# Editing a nanobody against a MarR family regulator

The target, a MarR family transcriptional regulator from Alphaproteobacteria: MDNDKNNQPSKLNDPTLFTFFNEIGIIDQLARTAFERVLPKGLTVPQFSVLNHFVRLGGPRTPAQLANSFQVSRATMTNTLKRLDDAGFIVAERDPNDGRSKKIDITQSGRDIREVAVGSLMPLLAEMSTRFDLSAIATLIPTLQAVRIELDNSRELAGEVAARQKDQ

The starting nanobody, numbered sequentially along its chain: QVQLVETGGGLVQAGGSLRLSCAASGNTSSITHIGWFRQAPGKQRELVAAILNNRYIYYADSVKGRFTISRDNTKGSVYLQMNSLKPEDTAVYYCAAVTLTSDGQVRLYWGRGTQVTVSS

Co-folded model of the target and the binder:
């Protein structure tokens, strides 16, 4: 049977990169599902992530900056921010120099619920730390960071490939 | 709607003990998390101890082994037993409750706070 190397370009026969991205996607979804089970009900992983971003990195931020930081659509980020605003965990104020843009910042209530959320995650994280080989995971982190950096530097790649295929 | 009222604060010498009480009223069946925050002058408010998802107990590292949170479900009261108190524990202590509204929103409710002062 010659569906092997001789009949097709061999580039698609190497499963390493596909397997790598597939495992990351499954792990991410499994982790998010687990975290949402232990977070305070009504507080989603995206909401927690935005609050955590402000605690770690400070504010204020625009919705566009947040959407870019989290690699989600503007519409998705707007929905997340609306939920947080309705709960009183963020505040949105017009930019006095540009009335069309808004600056988002965390409120004290947002900092407080983030601390509750972190506390709620602790039993899960403690259990995971007894089940995982943390030394082995630590050796993977530099490789994961290198892949992230390359993907970040190459954001235009998919668009360039798609344009070439349409020309053919 | 949830209302929270703290009692039991006061002045105590270092090494002493205090017991804080928090009485919850209103729609208390909606409470998913309940516990204690504190705020010292010029510092950010911090979570001290909490009963999370009505079963898991959290303590901040600075109070582990000295403070004990407990709950009386029949009275709807939450307590913070504070032993071996230090001047660094001086703060306003707030009872706080996390609720889930019928439309799926998370809310955070606060008591008025009670002062704890630990003299050296």
């Amino acid at each position: 049977m010659d569906n092997d190397k001789n009949n097709q370009p061999s580039k698609l026969n190497d499963p390493t990169l596909f397997t790598f991205f597939n495992e990351i996607g499954i792990i991410d979804q499994l982790a998010r599902t687990a975290f949402e089970r232990v977070l305070p009900k009504g507080l989603t992983v995206p909401q927690f992530s935005v609050l955590n971003h402000f605690v770690r990195l400070g504010g204020p931020r625009t919705p566009a900056q947040l959407a870019n930081s989290f690699q989600v659509s503007r519409a998705t980020m707007t929905n997340t921010l609306k939920r947080l605003d309705d709960a009183g965990f963020i505040v949105a104020e017009r930019d006095p120099n540009d009335g069309r843009s808004k600056k988002i910042d965390i409120t004290q209530s947002g900092r407080d619920i983030r601390e509750v959320a972190v506390g709620s995650l602790m039993p899960l994280l403690a259990e995971m730390s007894t089940r995982f080989d943390l030394s082995a995971i630590a050796t993977l982190i530099p490789t994961l960071q290198a892949v992230r950096i390359e993907l970040d530097n190459s954001r235009e790649l998919a668009g360039e490939v798609a344009a070439r295929q349409k020309d053919q | 709607q949830v209302q929270l009222v703290e009692t039991g604060g006061g002045l105590v010498q270092a090494g002493g003990s205090l017991r804080l009480s928090c009485a919850a009223s209103g729609n208390t069946s909606s409470i998913t998390h309940i516990g204690w925050f504190r705020q010292a002058p010029g510092k950010q408010r911090e979570l001290v101890a909490a009963i999370l998802n009505n079963r898991y107990i959290y303590y901040a590292d600075s109070v582990k082994g000295r403070f004990t949170i407990s709950r009386d479900n029949t009275k709807g009261s939450v307590y913070l037993q504070m032993n071996s108190l230090k001047p660094e524990d001086t703060a306003v202590y707030y009872c706080a409750a996390v609720t889930l509204t019928s439309d799926g929103q998370v809310r955070l409710y606060w008591g008025r706070g009670t002062q704890v002062t630990v003299s050296s």

All structures and binding effects here are computed, not measured.

## Gln105 to Arg, Val106 to Pro

In the binder's CDR3, Gln105 grazes target Arg83, Asp86 and Ala87, while Val106 rests against target Gly42, Leu43 and Phe89. What do these edits do to the interaction?

Result: They are predicted to tighten it, and this variant becomes the reference.

Arg105 meets target Asp86 and Ala87, hydrogen-bonding to the Asp86 backbone. Pro106 keeps valine's partners and may stiffen the loop. Either edit could be responsible.

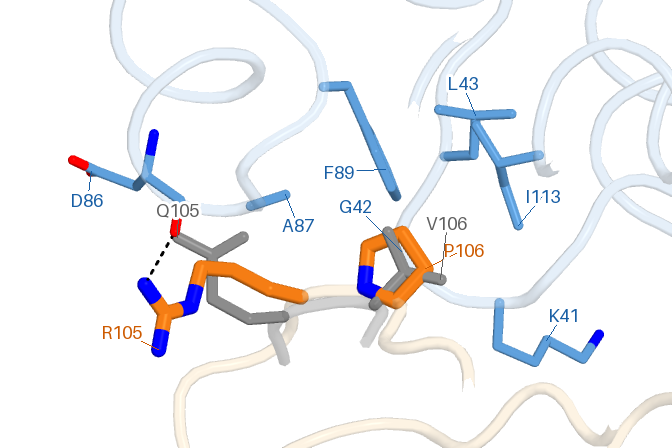
Val106 to Pro and Gln105 to Arg near target Gly42, Asp86 and Phe89, with old side chains gray, new ones orange and target residues blue. In every panel, a dashed line is a polar contact in that particular model; some don't hold up in repeat predictions, and the text doesn't count them.

## Leu52 to Trp, Pro106 to Arg

Leu52, in CDR2, touches target Ser120, and Pro106 covers target Gly42, Leu43 and Phe89. What's the verdict?

Result: Unfavourable, with far weaker predicted binding.

No reliable pose emerges. Tryptophan may be too bulky, or arginine ill-suited to a nonpolar patch.

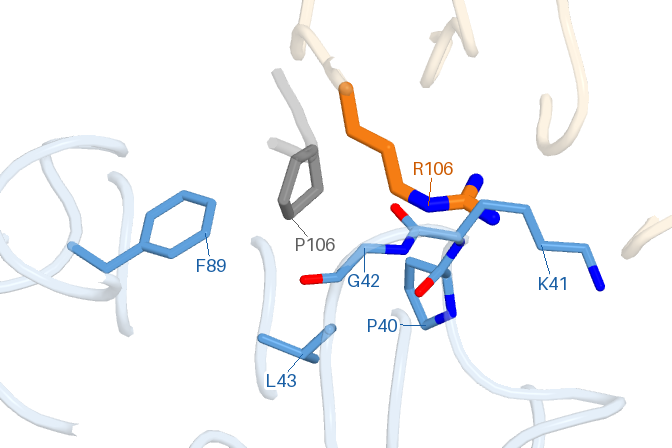
Pro106 to Arg, laid onto the reference pose, near target Gly42, Leu43 and Phe89.

## Leu52 to Met, Pro106 to Tyr

The same binder residues change, beside target Ser120 and the Phe89 patch respectively. Does this pair gain affinity?

Result: No, predicted affinity falls sharply.

The binder's placement is uncertain. Methionine resembles leucine, so the large tyrosine ring is the likelier culprit.

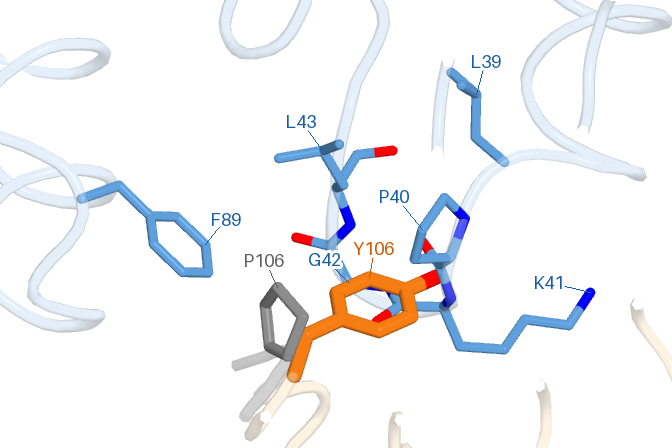
Pro106 to Tyr, superimposed on the reference pose, beside target Gly42, Leu43 and Phe89.

## His33 to Leu, Leu100 to Asp

CDR1's His33 touches target Pro40 and Val116 and hydrogen-bonds to Ser120 and the Val38 backbone. CDR3's Leu100 leans on target Lys41. Does the variant bind more or less avidly?

Result: Much less avidly, the prediction says.

There is no dependable pose to inspect. Leu33 gives up side-chain polarity, and Asp100, despite complementing lysine's charge, offers little greasy surface.

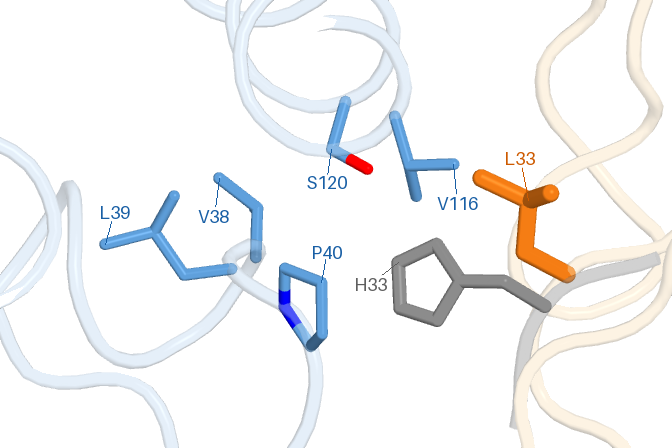
His33 to Leu, with target Val38, Pro40, Val116 and Ser120.

## Asn53 to His, Leu108 to Gly

Asn53, in CDR2, brushes target Lys41. Leu108, in CDR3, lies against target Asp112 and Ile113. What happens to the interaction?

Result: It loosens greatly in the model.

The complex is not reliably placed. Glycine removes a side chain that covers a target helix, which may cost both packing and loop rigidity.

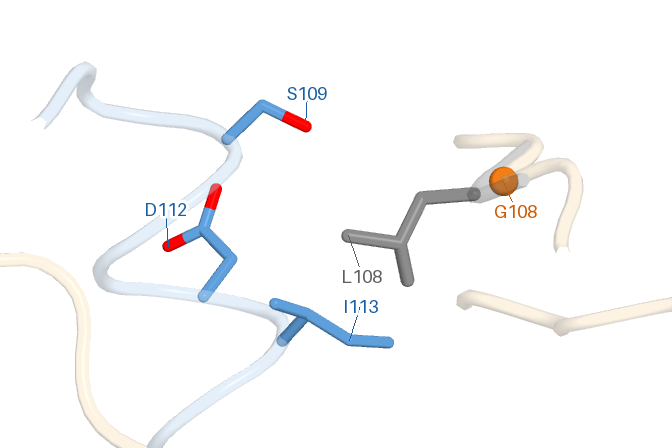
Leu108 to Gly, laid onto the reference pose, by target Asp112 and Ile113.

## Leu52 to Gln, Pro106 to Gln

The binder's Leu52 contacts target Ser120, and its Pro106 the patch around target Phe89. How does glutamine fare at both?

Result: Unfavourably, with much weaker binding expected.

No trustworthy pose is found. Both edits make nonpolar contact residues polar, and burying unpaired amides is usually costly.

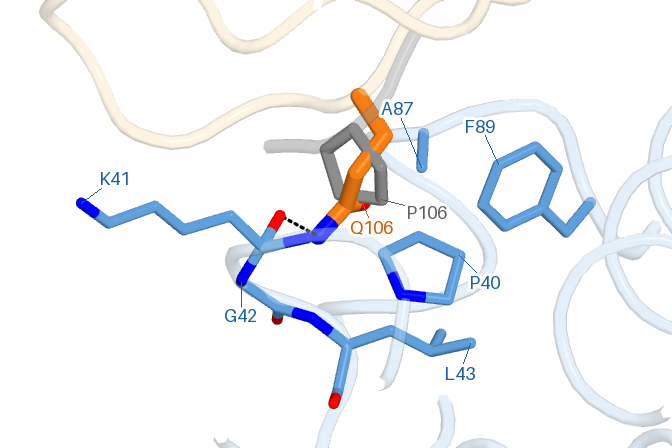
Pro106 to Gln near target Gly42, Leu43 and Phe89.

## Asn53 to His, Tyr56 to Asp

In CDR2, Asn53 skims target Lys41, while Tyr56 touches target Val38 and Pro123. Is this a gain-of-affinity pair?

Result: Yes, predicted affinity improves, and both edits enter the reference.

His53 settles against target Lys41, perhaps because its ring offers more surface. Asp56 retains only target Pro123, so tyrosine seems dispensable. His53's presence here also points to Gly108 as the earlier liability.

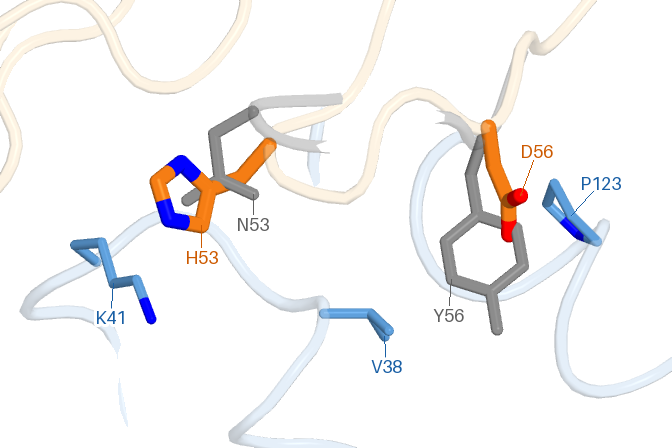
Tyr56 to Asp and Asn53 to His, with target Val38, Lys41 and Pro123.

## Asn54 to Tyr, Pro106 to Ile

CDR2's Asn54 just reaches target Val38, and Pro106 now sits on target Gly42 and Phe89. Is binding more or less avid?

Result: Less avid, as modelled.

Tyr54 finds no lasting partner. Ile106 touches target Phe89 and Ile113 but leaves Gly42. Binder Arg105 loses its packing against target Asp86 and Ala87, and binder His33 its bond to target Val38. Proline may be what positions neighbouring Arg105.

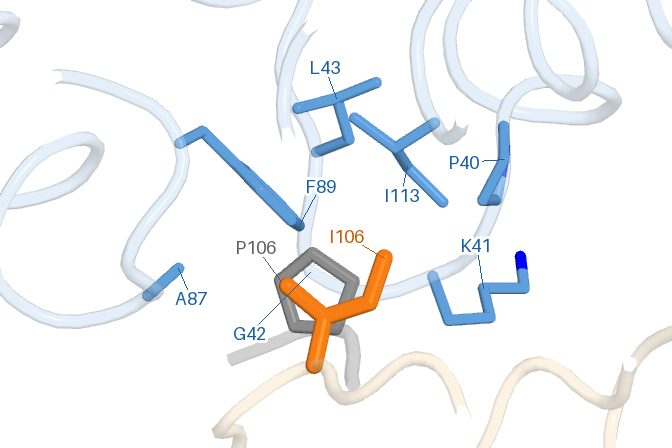
Pro106 to Ile among target Gly42, Phe89 and Ile113.

## His33 to Phe, Pro106 to Gln

The binder's His33 bonds to target Val38 and Ser120, and its Pro106 meets target Gly42 and Phe89. What do the edits do to the interaction?

Result: They are predicted to loosen it severely.

The pose is unresolved. Phenylalanine cannot make histidine's hydrogen bonds, and glutamine again brings polarity to a greasy patch. Either could matter.

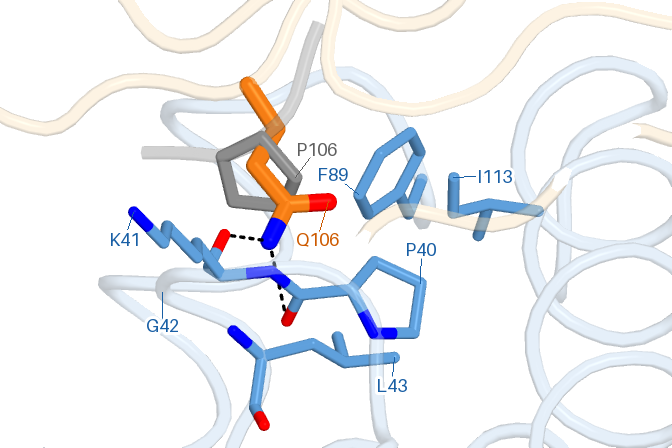
Pro106 to Gln beside target Gly42, Phe89 and Ile113.

## His33 to Asn, Leu52 to Met

Besides its hydrogen bonds, binder His33 touches target Pro40 and Val116. Binder Leu52 now contacts target Ser120 and Pro123. What's the verdict?

Result: Favourable. Computed binding improves, and this becomes the reference.

Asn33 keeps only target Val116, while Met52 lies along target Gly119 and Ser120. Binder His53 now touches target Val38 and hydrogen-bonds to the backbones of Val38 and Leu39. The smaller Asn33 may make room for this. Evidently His33's own bonds are not essential.

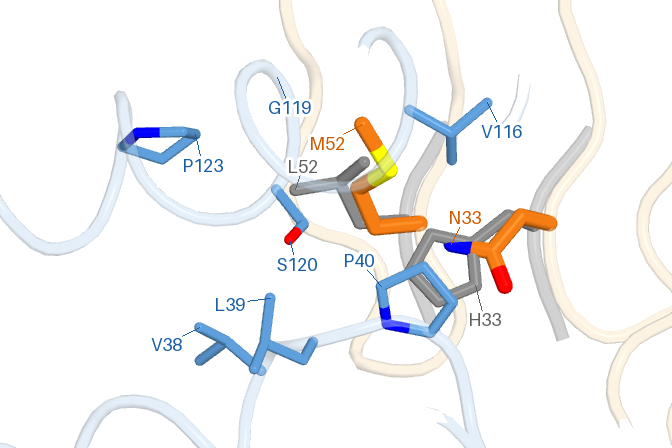
His33 to Asn and Leu52 to Met, with target Val38, Val116, Gly119 and Ser120.

## His53 to Leu, Pro106 to Met

Binder His53 holds those backbone bonds and touches target Val38 and Lys41. Binder Pro106 covers target Gly42 and Phe89. Does affinity rise?

Result: No, predicted affinity drops.

Leu53 keeps only target Lys41. Met106 adds target Pro40, Leu43 and Ile113, but binder Arg105 loses its bond to target Asp86, and binder Leu108 leaves target Ile113. Wider nonpolar contact apparently fails to repay these losses.

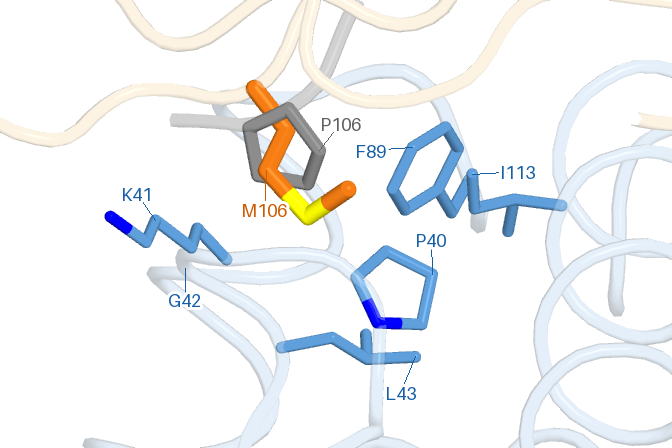
Pro106 to Met amid target Pro40, Gly42, Leu43, Phe89 and Ile113.

## Asn54 to Leu, Gly104 to Glu

Asn54 grazes target Val38, and CDR3's Gly104 grazes target Gly42. Does the variant bind more or less avidly?

Result: About equally avidly in the prediction, so the reference stays.

Leu54 reaches target Arg37, Glu104 remains marginal, and binder Met52 picks up target Val116. Both edited sites seem peripheral.

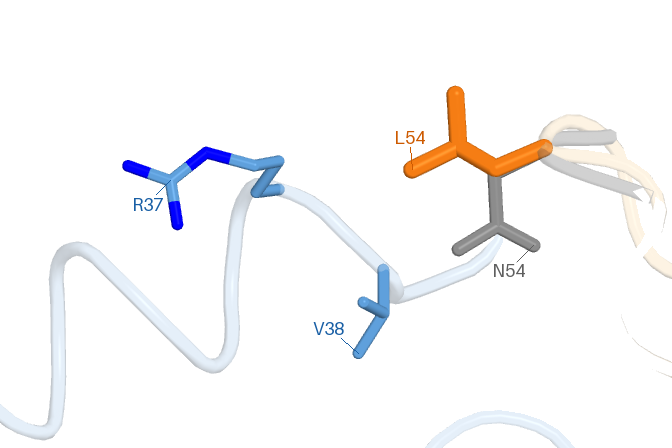
Asn54 to Leu beside target Arg37 and Val38.

## Met52 to Phe, Thr101 to Gln

Met52 rests on target Gly119 and Ser120, while CDR3's Thr101 has no persistent partner. What happens to the interaction?

Result: Nothing notable. The modelled interaction holds, and neither edit is kept.

Phe52 retains methionine's contacts and adds target Val116, while Gln101 stays uninvolved. This stretch of helix seems to accept different hydrophobic shapes.

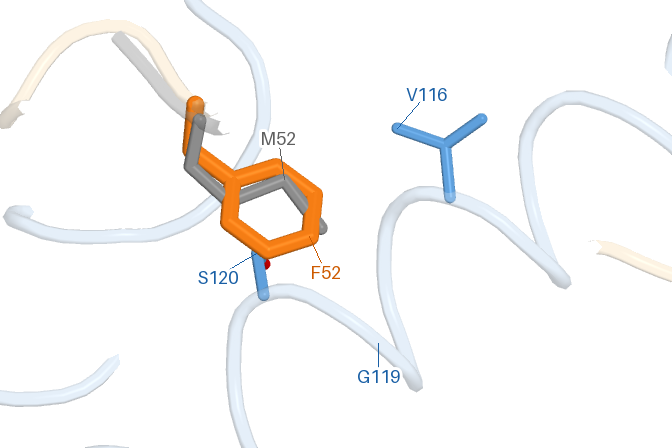
Met52 to Phe against target Val116, Gly119 and Ser120.

## Asp56 to Lys, Pro106 to Arg

Binder Asp56 touches target Pro123, and binder Pro106 touches target Gly42 and Phe89. How do positive charges fare here?

Result: Unfavourably, with far weaker computed binding.

No credible pose forms. Arg106 featured in an earlier steep decline, making it the stronger suspect, though Lys56 may contribute.

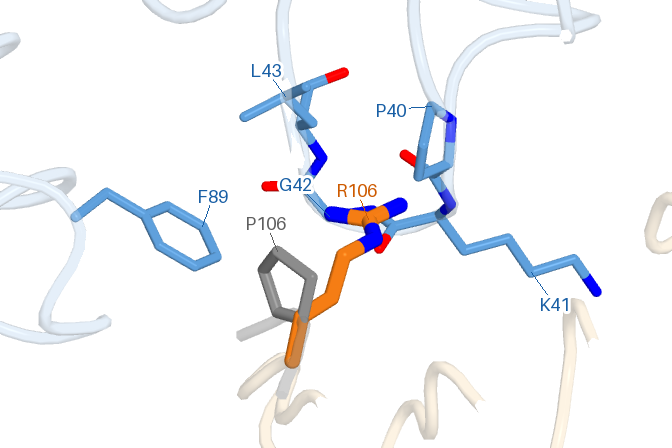
Pro106 to Arg, overlaid on the reference pose, near target Gly42 and Phe89.

## Tyr58 to Leu, Gly104 to Asn

CDR2's Tyr58 lies against target Gly119 and Met122, while Gly104 skims target Gly42. Is this a gain in affinity?

Result: No, a large loss is predicted.

Leu58 touches target Ser120 instead, and Asn104 only brushes target Gly42 and Arg83. The binder's Asn33, Phe37 and Met52 lose target Val116, Asp112 and Gly119 respectively. Since position 104 tolerated glutamate, the missing ring is the likelier cause: glycine leaves a flat helix surface that suits aromatics.

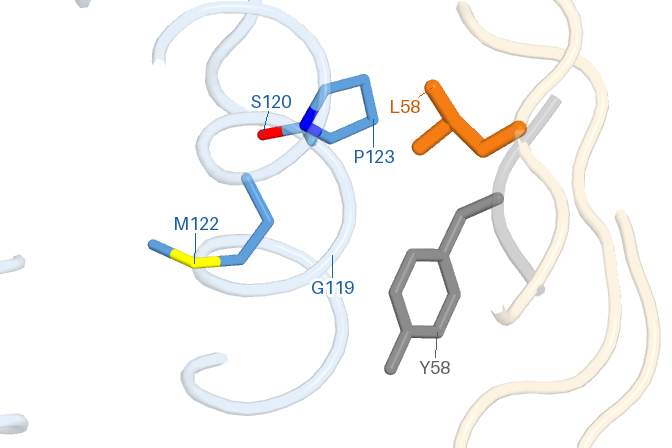
Tyr58 to Leu near target Gly119, Ser120 and Met122.

## Met52 to Gln, Arg105 to Tyr

Binder Met52 covers target Gly119 and Ser120, and binder Arg105 bonds to the backbone of target Asp86. Is binding more or less avid?

Result: Far less avid, by prediction.

Gln52 keeps only target Ser120. Tyr105 still touches and hydrogen-bonds to target Asp86, though no longer through the target's backbone. These modest contact changes hardly explain so large a drop. Lost hydrophobicity at 52 or lost charge at 105 may matter.

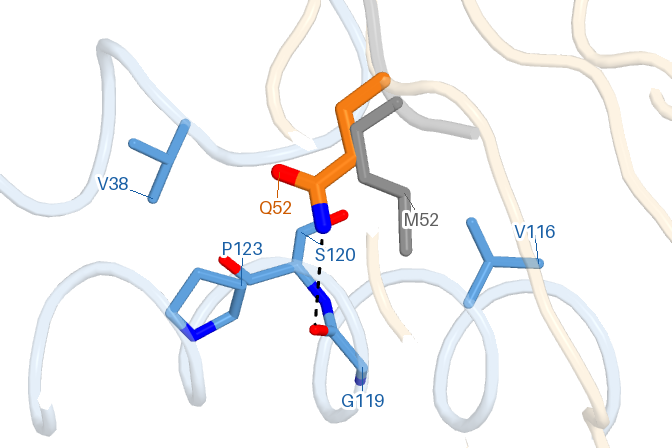
Met52 to Gln by target Val116, Gly119 and Ser120.

## Asp56 to Glu, Gly104 to Arg

Binder Asp56 meets target Pro123, and binder Gly104 just reaches target Gly42. What do the edits do to the interaction?

Result: Little. Predicted binding holds, and the reference stands.

Both contacts persist. Glutamate preserves the charge at 56, and position 104 probably faces solvent, since it accepts either charge.

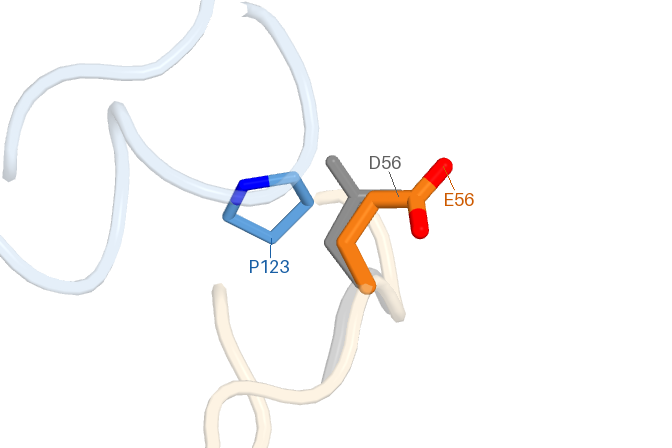
Asp56 to Glu next to target Pro123.

## What this target wants

The best design carries Asn33, Met52, His53, Asp56, Arg105 and Pro106, and is predicted to bind far better than the start, with a confidently modelled interface.

Its sequence: QVQLVETGGGLVQAGGSLRLSCAASGNTSSITNIGWFRQAPGKQRELVAAIMHNRDIYYADSVKGRFTISRDNTKGSVYLQMNSLKPEDTAVYYCAAVTLTSDGRPRLYWGRGTQVTVSS

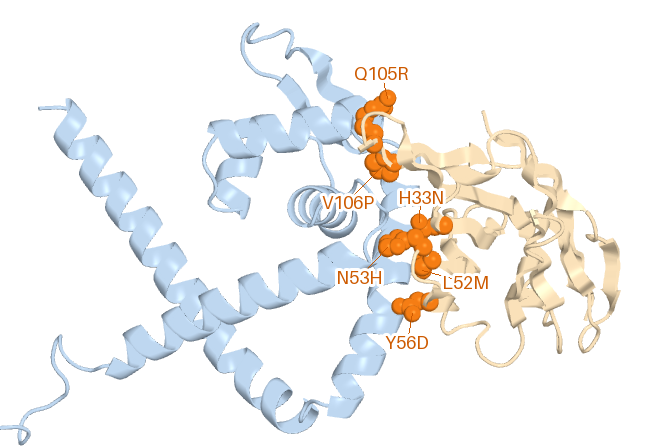
The final complex, with the target pale blue, the binder pale orange and side chains that differ from the start as orange spheres.

Because edits came in pairs, individual preferences are inferences. Along the target helix from Asp112 to Pro123, the predictions favor hydrophobic cover from the binder: methionine or phenylalanine at 52, aromatic Tyr58 and Leu108. Small, polar Asn33 suits the spot beside target Val116, and an acidic residue works at 56. The binder's unedited Phe37, Leu47, Val98 and Trp110 also line this helix, and its Arg45 forms a salt bridge with target Asp112.

Around the target's neighbouring loop, the predictions favor binder His53 for backbone hydrogen bonds, Leu100 against target Lys41, and compact Pro106 on target Gly42 and Phe89, with binder Arg105 reaching target Asp86. Binder positions 54, 101 and 104 appear to offer little gain.

The predictions argue against replacing Pro106, especially with arginine, glutamine or tyrosine. They also disfavor glutamine at 52, leucine or phenylalanine at 33, leucine at 53, and trimming Tyr58 or Leu108.